# A minibinder against a TfoX-like protein from Rhodospirillales

The starting design is a 94-residue minibinder that lays three strands and a loop against a mostly helical face of a TfoX-like protein from Rhodospirillales, possibly a single domain of it. All structures and effects on binding described here are computed, not measured.

Target sequence: MSTPLGSLKNIGPATIRQLQEVGIADADALRSLGAVATYRRLKHAFPDQVTLTMAYALEGALLDCHWNRLPPERREYIRSTLRGA

Starting binder: DALERFRARLGELVAAEGARELRRVVRELARTGRDQTVTLPEAEPSREPVRVHLLLTPAENGLASALARIEDERGRRRHVAATLPEEELRRALQ

A model of the two together, with the target as the first chain:
Amino acid sequence: MSTPLGSLKNIGPATIRQLQEVGIADADALRSLGAVATYRRLKHAFPDQVTLTMAYALEGALLDCHWNRLPPERREYIRSTLRGA
Amino acid sequence: DALERFRARLGELVAAEGARELRRVVRELARTGRDQTVTLPEAEPSREPVRVHLLLTPAENGLASALARIEDERGRRRHVAATLPEEELRRALQ
């Protein structure tokens, strides 16, 4: 797969390293798994470094949207999905 | 299949005497979807205890995410991850 993680909004070098550590090497892998499942991998692997903002960043990356401009309904969807788990 | 590859990769990190217990906790992960934690002997030559934490998360597109965190006695962590079709999880329950 060829679309690099670094081409996505919200995804910087440190996040790229974390994603690679948990088996997510490119944008297509991230899209297949989705923001919530990816966040759970990251939170489990790096519990002291990963906060809810990461979940918003990942969703924004998939939507081509800066995480601080993510629509409120998308934020609520993420929060509710995480609570329902 | 992806679940068997996940278990096989974990098995490479665990001593042979821990293989039955590893199989059991992976099956329990698939059956319940709940986190599993087990301490197993590391594969040769170390054989020291490693703490294995397993997480299974529903994902998009008919998939599930499996992650294992393996922590050795020095606190060093390794990760094994897999993205699994839900079909394989149902098969694991048979």

The binder's second strand runs past target His44, Arg40, Ala37 and Leu33, and the following loop reaches Ser32. Its third and fourth strands meet target Arg41 and nearby residues. Each design makes one replacement in the template, the best binder so far, and is compared with it.

## Ala82Val

Ala82Val reduces predicted binding. Binder Ala82, on the fourth strand, hydrogen-bonds through its backbone to target Arg41. Valine retains that backbone, but the variant has no reliable pose, so its branched side chain may disturb the local fit.

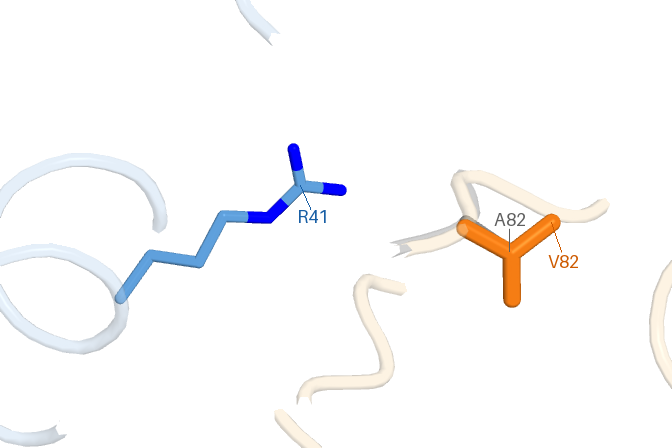
Ala82Val beside target Arg41, with the old side chain gray, the new one orange and target residues blue. The close-ups each come from a single predicted structure, whose polar contacts are dashed; the text follows the consensus of the predictions, so the two can differ.

## Thr83Trp

The Thr83Trp design ranks lower. Binder Thr83, also on the fourth strand, rests against target Leu33 and hydrogen-bonds to Arg41. Tryptophan gives up the hydroxyl and adds a bulky ring, either of which could explain why the complex becomes uncertain.

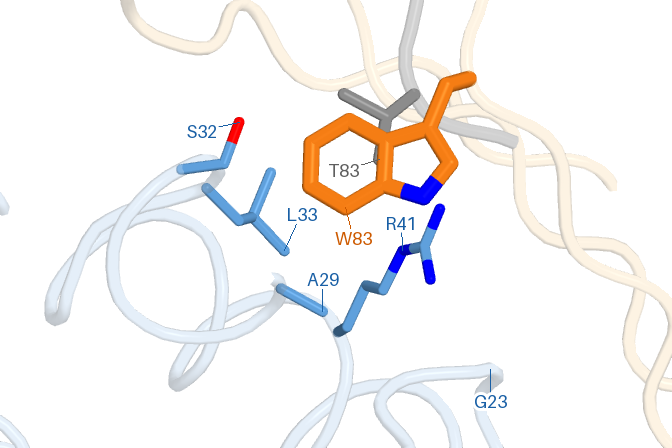
Thr83Trp near target Ser32, Leu33 and Arg41.

## Asn61Leu

With Asn61Leu, predicted affinity falls sharply. In the binder's loop, Asn61 hydrogen-bonds to the backbone of target Ser32. Leucine's side chain cannot make that bond, and the variant is not placed with confidence, suggesting that a polar group helps anchor the loop.

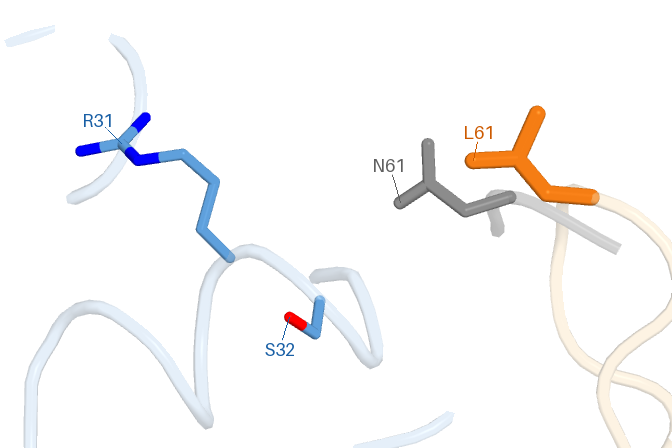
Asn61Leu beside target Arg31 and Ser32.

## Leu63Gln

Leu63Gln makes a poorer predicted binder. Binder Leu63, on the third strand, lies against target Ser32. Glutamine yields no dependable pose, perhaps because its amide is costly to shield from water where leucine fits without needing a bonding partner.

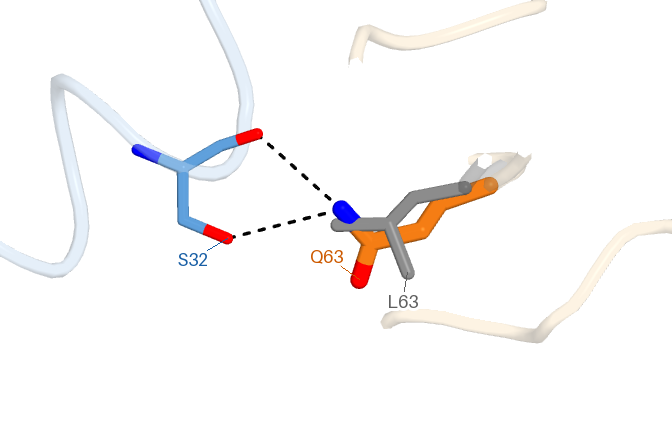
Leu63Gln beside target Ser32.

## Arg69Tyr

Arg69Tyr ranks far lower. Binder Arg69 reaches from the third strand to hydrogen-bond with the backbone of target His44. A rigid tyrosine ring probably cannot reproduce the reach of this flexible donor, and the binding mode is left unresolved.

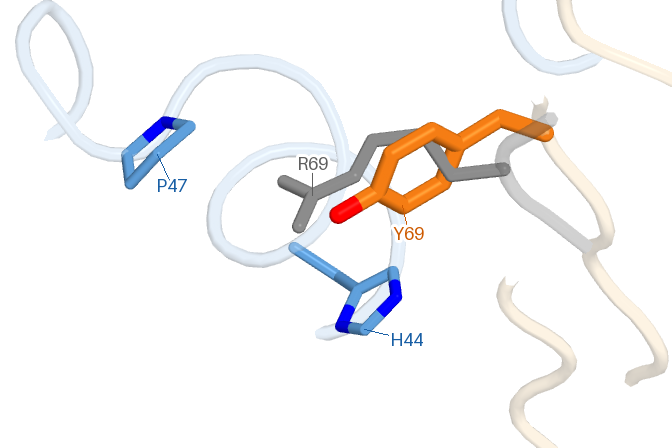
Arg69Tyr near target His44 and Pro47.

## Ala59Phe

Predicted binding is greatly reduced by Ala59Phe. The methyl group of binder Ala59, on the second strand, sits against target Leu33. No convincing complex emerges with phenylalanine, whose ring likely needs more room than this spot offers.

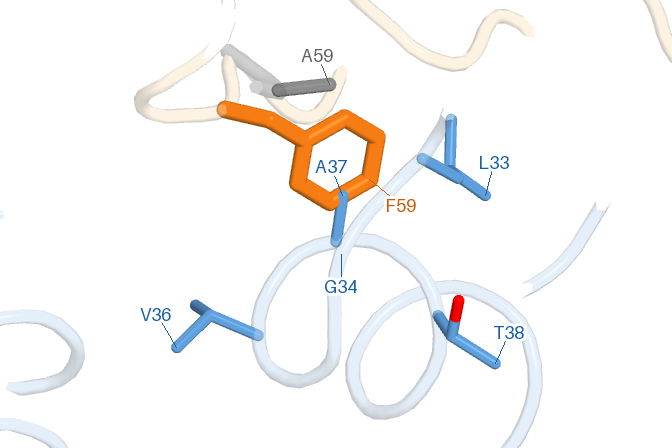
Ala59Phe laid onto the earlier design's pose, near target Leu33, Gly34 and Ala37.

## Leu67Ala

Leu67Ala improves predicted binding. Binder Leu67, on the third strand, presses against target Val22, Arg41 and His44, whereas alanine only grazes the latter two. A gain despite less contact suggests that leucine crowds this partly polar patch. This design becomes the template.

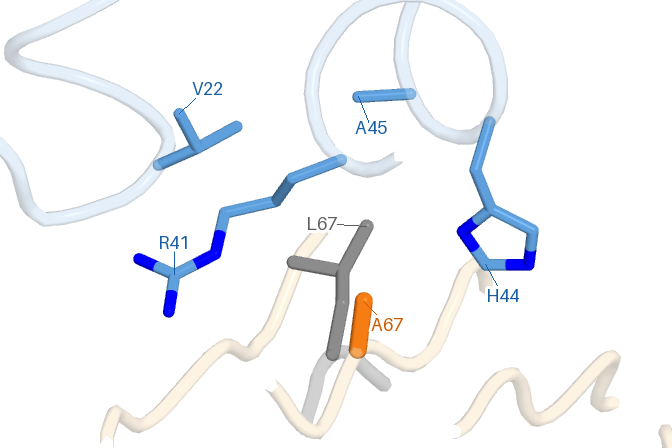
Leu67Ala among target Val22, Arg41, His44 and Ala45.

## Arg74Asp

Arg74Asp is expected to hurt considerably. Neither residue at this binder loop position keeps contact with the target, yet binder Asn61 loses its bond to the target Ser32 backbone and Thr83 leaves target Leu33. Reversing the charge may act indirectly, though the contacts do not show how.

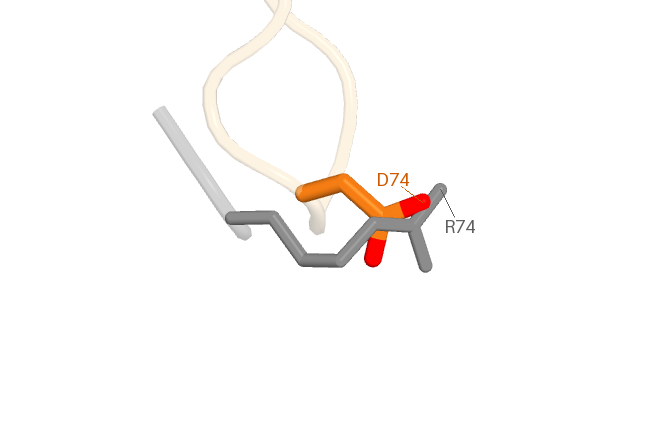
Arg74Asp, with no target residue close enough to draw.

## Ala30Ile

Predicted affinity falls with Ala30Ile. Neither side chain at this site in the binder's second helix engages the target steadily. Even so, binder Glu60 loses its backbone bond and packing with target Leu33, and Asn61 loses its bond to target Ser32. The larger isoleucine may shift the binder's own fold.

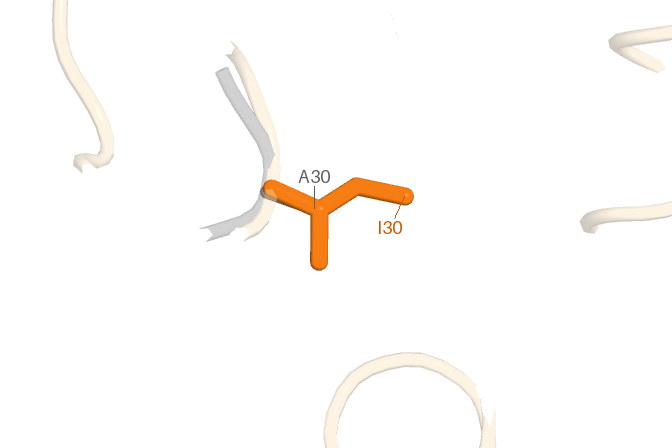
Ala30Ile, with no target residue within drawing range.

## Leu55Val

The Leu55Val design is a poorer predicted binder. On the second strand, binder Leu55 spans target Arg40 and His44, while valine reaches only His44. Binder Arg69 gains packing against that histidine, but the bonds from Glu60 and Asn61 to the target backbone disappear. The shorter side chain may let the strand settle differently.

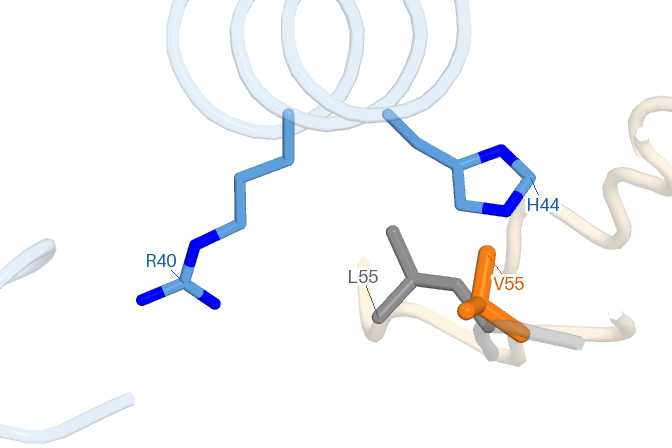
Leu55Val beside target Arg40 and His44.

## Ala67Ser

Ala67Ser raises predicted affinity. Where binder Ala67 only brushes target Arg41 and His44, serine hydrogen-bonds to His44. Elsewhere, binder Arg69 settles against His44, Arg77 forms a salt bridge with target Asp48, and His79 meets target Val22. Serine seems to keep the advantage of small size while giving the histidine a polar partner. It is carried into the template.

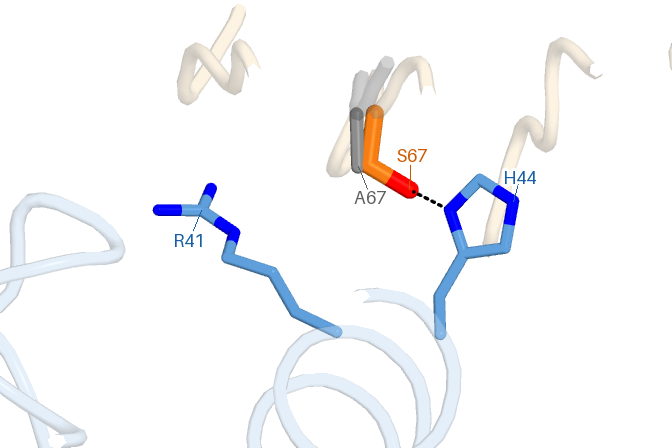
Ala67Ser beside target Arg41 and His44.

## Arg27Ala

Predicted binding is essentially unchanged by Arg27Ala. This position in the binder's second helix has no persistent target contact with either residue. Binder Asn61 gains a bond to the backbone of target Arg31, without evident benefit, and the template keeps Arg27.

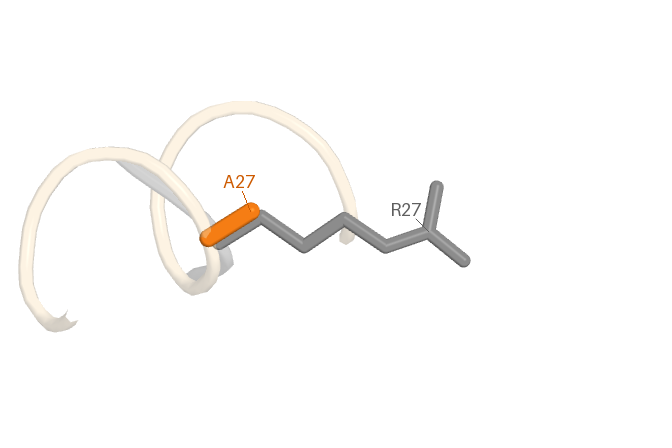
Arg27Ala, with no target residue near enough to show.

## Leu55Tyr

Leu55Tyr causes a large drop in predicted affinity. In the current template, binder Leu55 rests on target His44, but the tyrosine variant cannot be positioned reliably. Since valine also ranks lower, leucine's intermediate size and shape appear to suit the site.

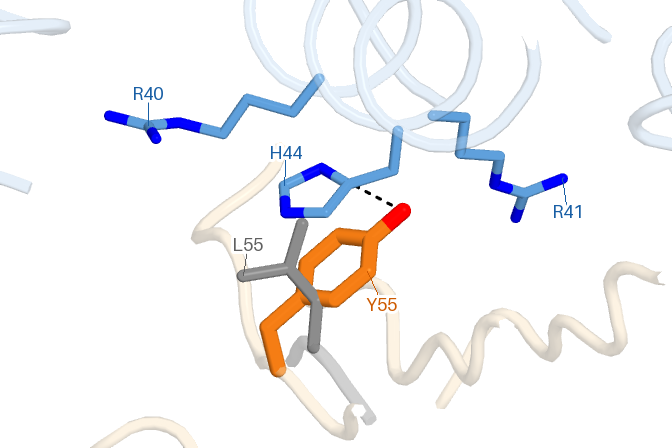
Leu55Tyr near target Arg40, Arg41 and His44.

## Ala59Met

Ala59Met gives a much poorer predicted binder. The close contact of binder Ala59 with target Leu33 gives way to an uncertain complex. Flexible methionine fares poorly just as rigid phenylalanine does, pointing to bulk as the likely problem.

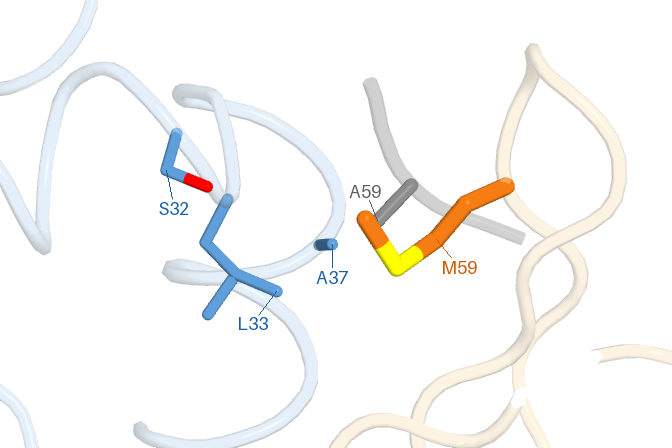
Ala59Met near target Ser32, Leu33 and Ala37.

## Thr83Met

The Thr83Met design ranks far lower and has no trustworthy pose. Methionine might mimic the packing of binder Thr83 on target Leu33, but it offers no hydroxyl for target Arg41. Tryptophan is also larger and lacks the hydroxyl, so size and lost bonding remain equally plausible causes.

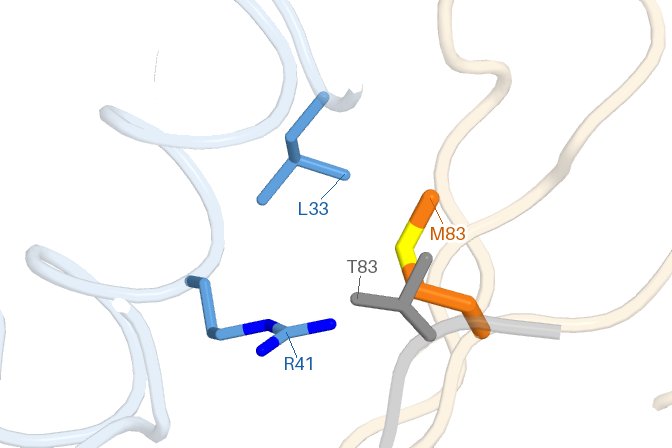
Thr83Met beside target Leu33 and Arg41.

## Ala59Gly

Ala59Gly is expected to help. Binder Ala59 leans on target Leu33, while glycine makes only glancing contact with Leu33 and Ala37. Binder Leu63 now packs against Leu33, and Thr83 no longer does. Removing the methyl plausibly lets the strands seat better, consistent with the cost of larger residues here. The replacement is kept.

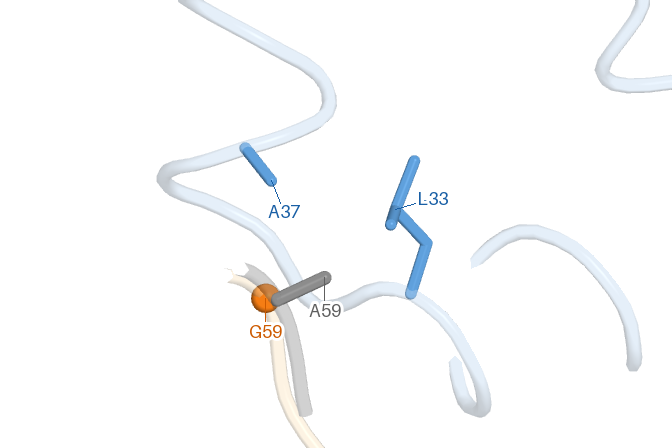
Ala59Gly beside target Leu33 and Ala37.

## The resulting design

The best design carries Ala59Gly/Leu67Ser, with the serine reached by way of alanine. It ranks far above the start, and its interface is predicted with confidence.

Final binder: DALERFRARLGELVAAEGARELRRVVRELARTGRDQTVTLPEAEPSREPVRVHLLLTPGENGLASASARIEDERGRRRHVAATLPEEELRRALQ

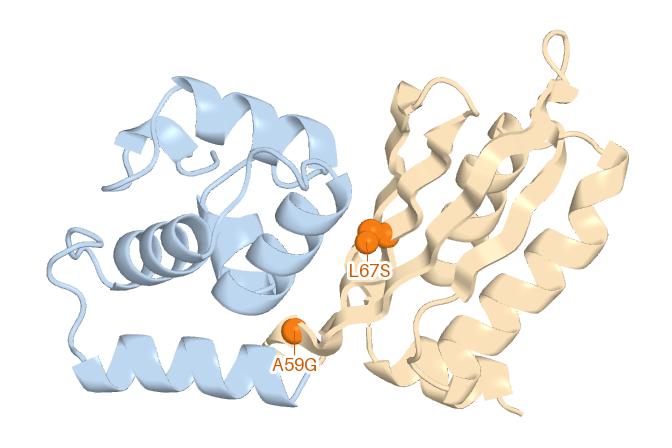
The final complex, with the target pale blue, the binder pale orange and the changed side chains marked as orange spheres.

## What the predictions favor

Around target Ser32 and Leu33, the predictions favor a close approach: glycine at binder position 59, leucine at 63, and asparagine at 61 to bond with the target backbone. Binder Glu60 adds a backbone-to-backbone bond with Leu33.

Target Arg41 is held by hydrogen bonds from binder Ser65, Thr83 and the Ala82 backbone. Small residues are preferred at 82 and 83, probably with a hydroxyl at 83.

Target His44 is best served by a small polar serine at binder 67, a leucine at 55 and a long donor, arginine, at 69. Binder His53 also bonds to this histidine, Thr57 and His79 add packing, and Arg77 pairs with target Asp48, though these positions are untested.

The predictions argue against bulk at binder 59, 67, 82 and 83, against losing the polar groups at 61 and 69, and against glutamine at 63 or valine or tyrosine at 55. Sites away from the interface also need care, since both Ala30Ile and Arg74Asp reduce predicted binding.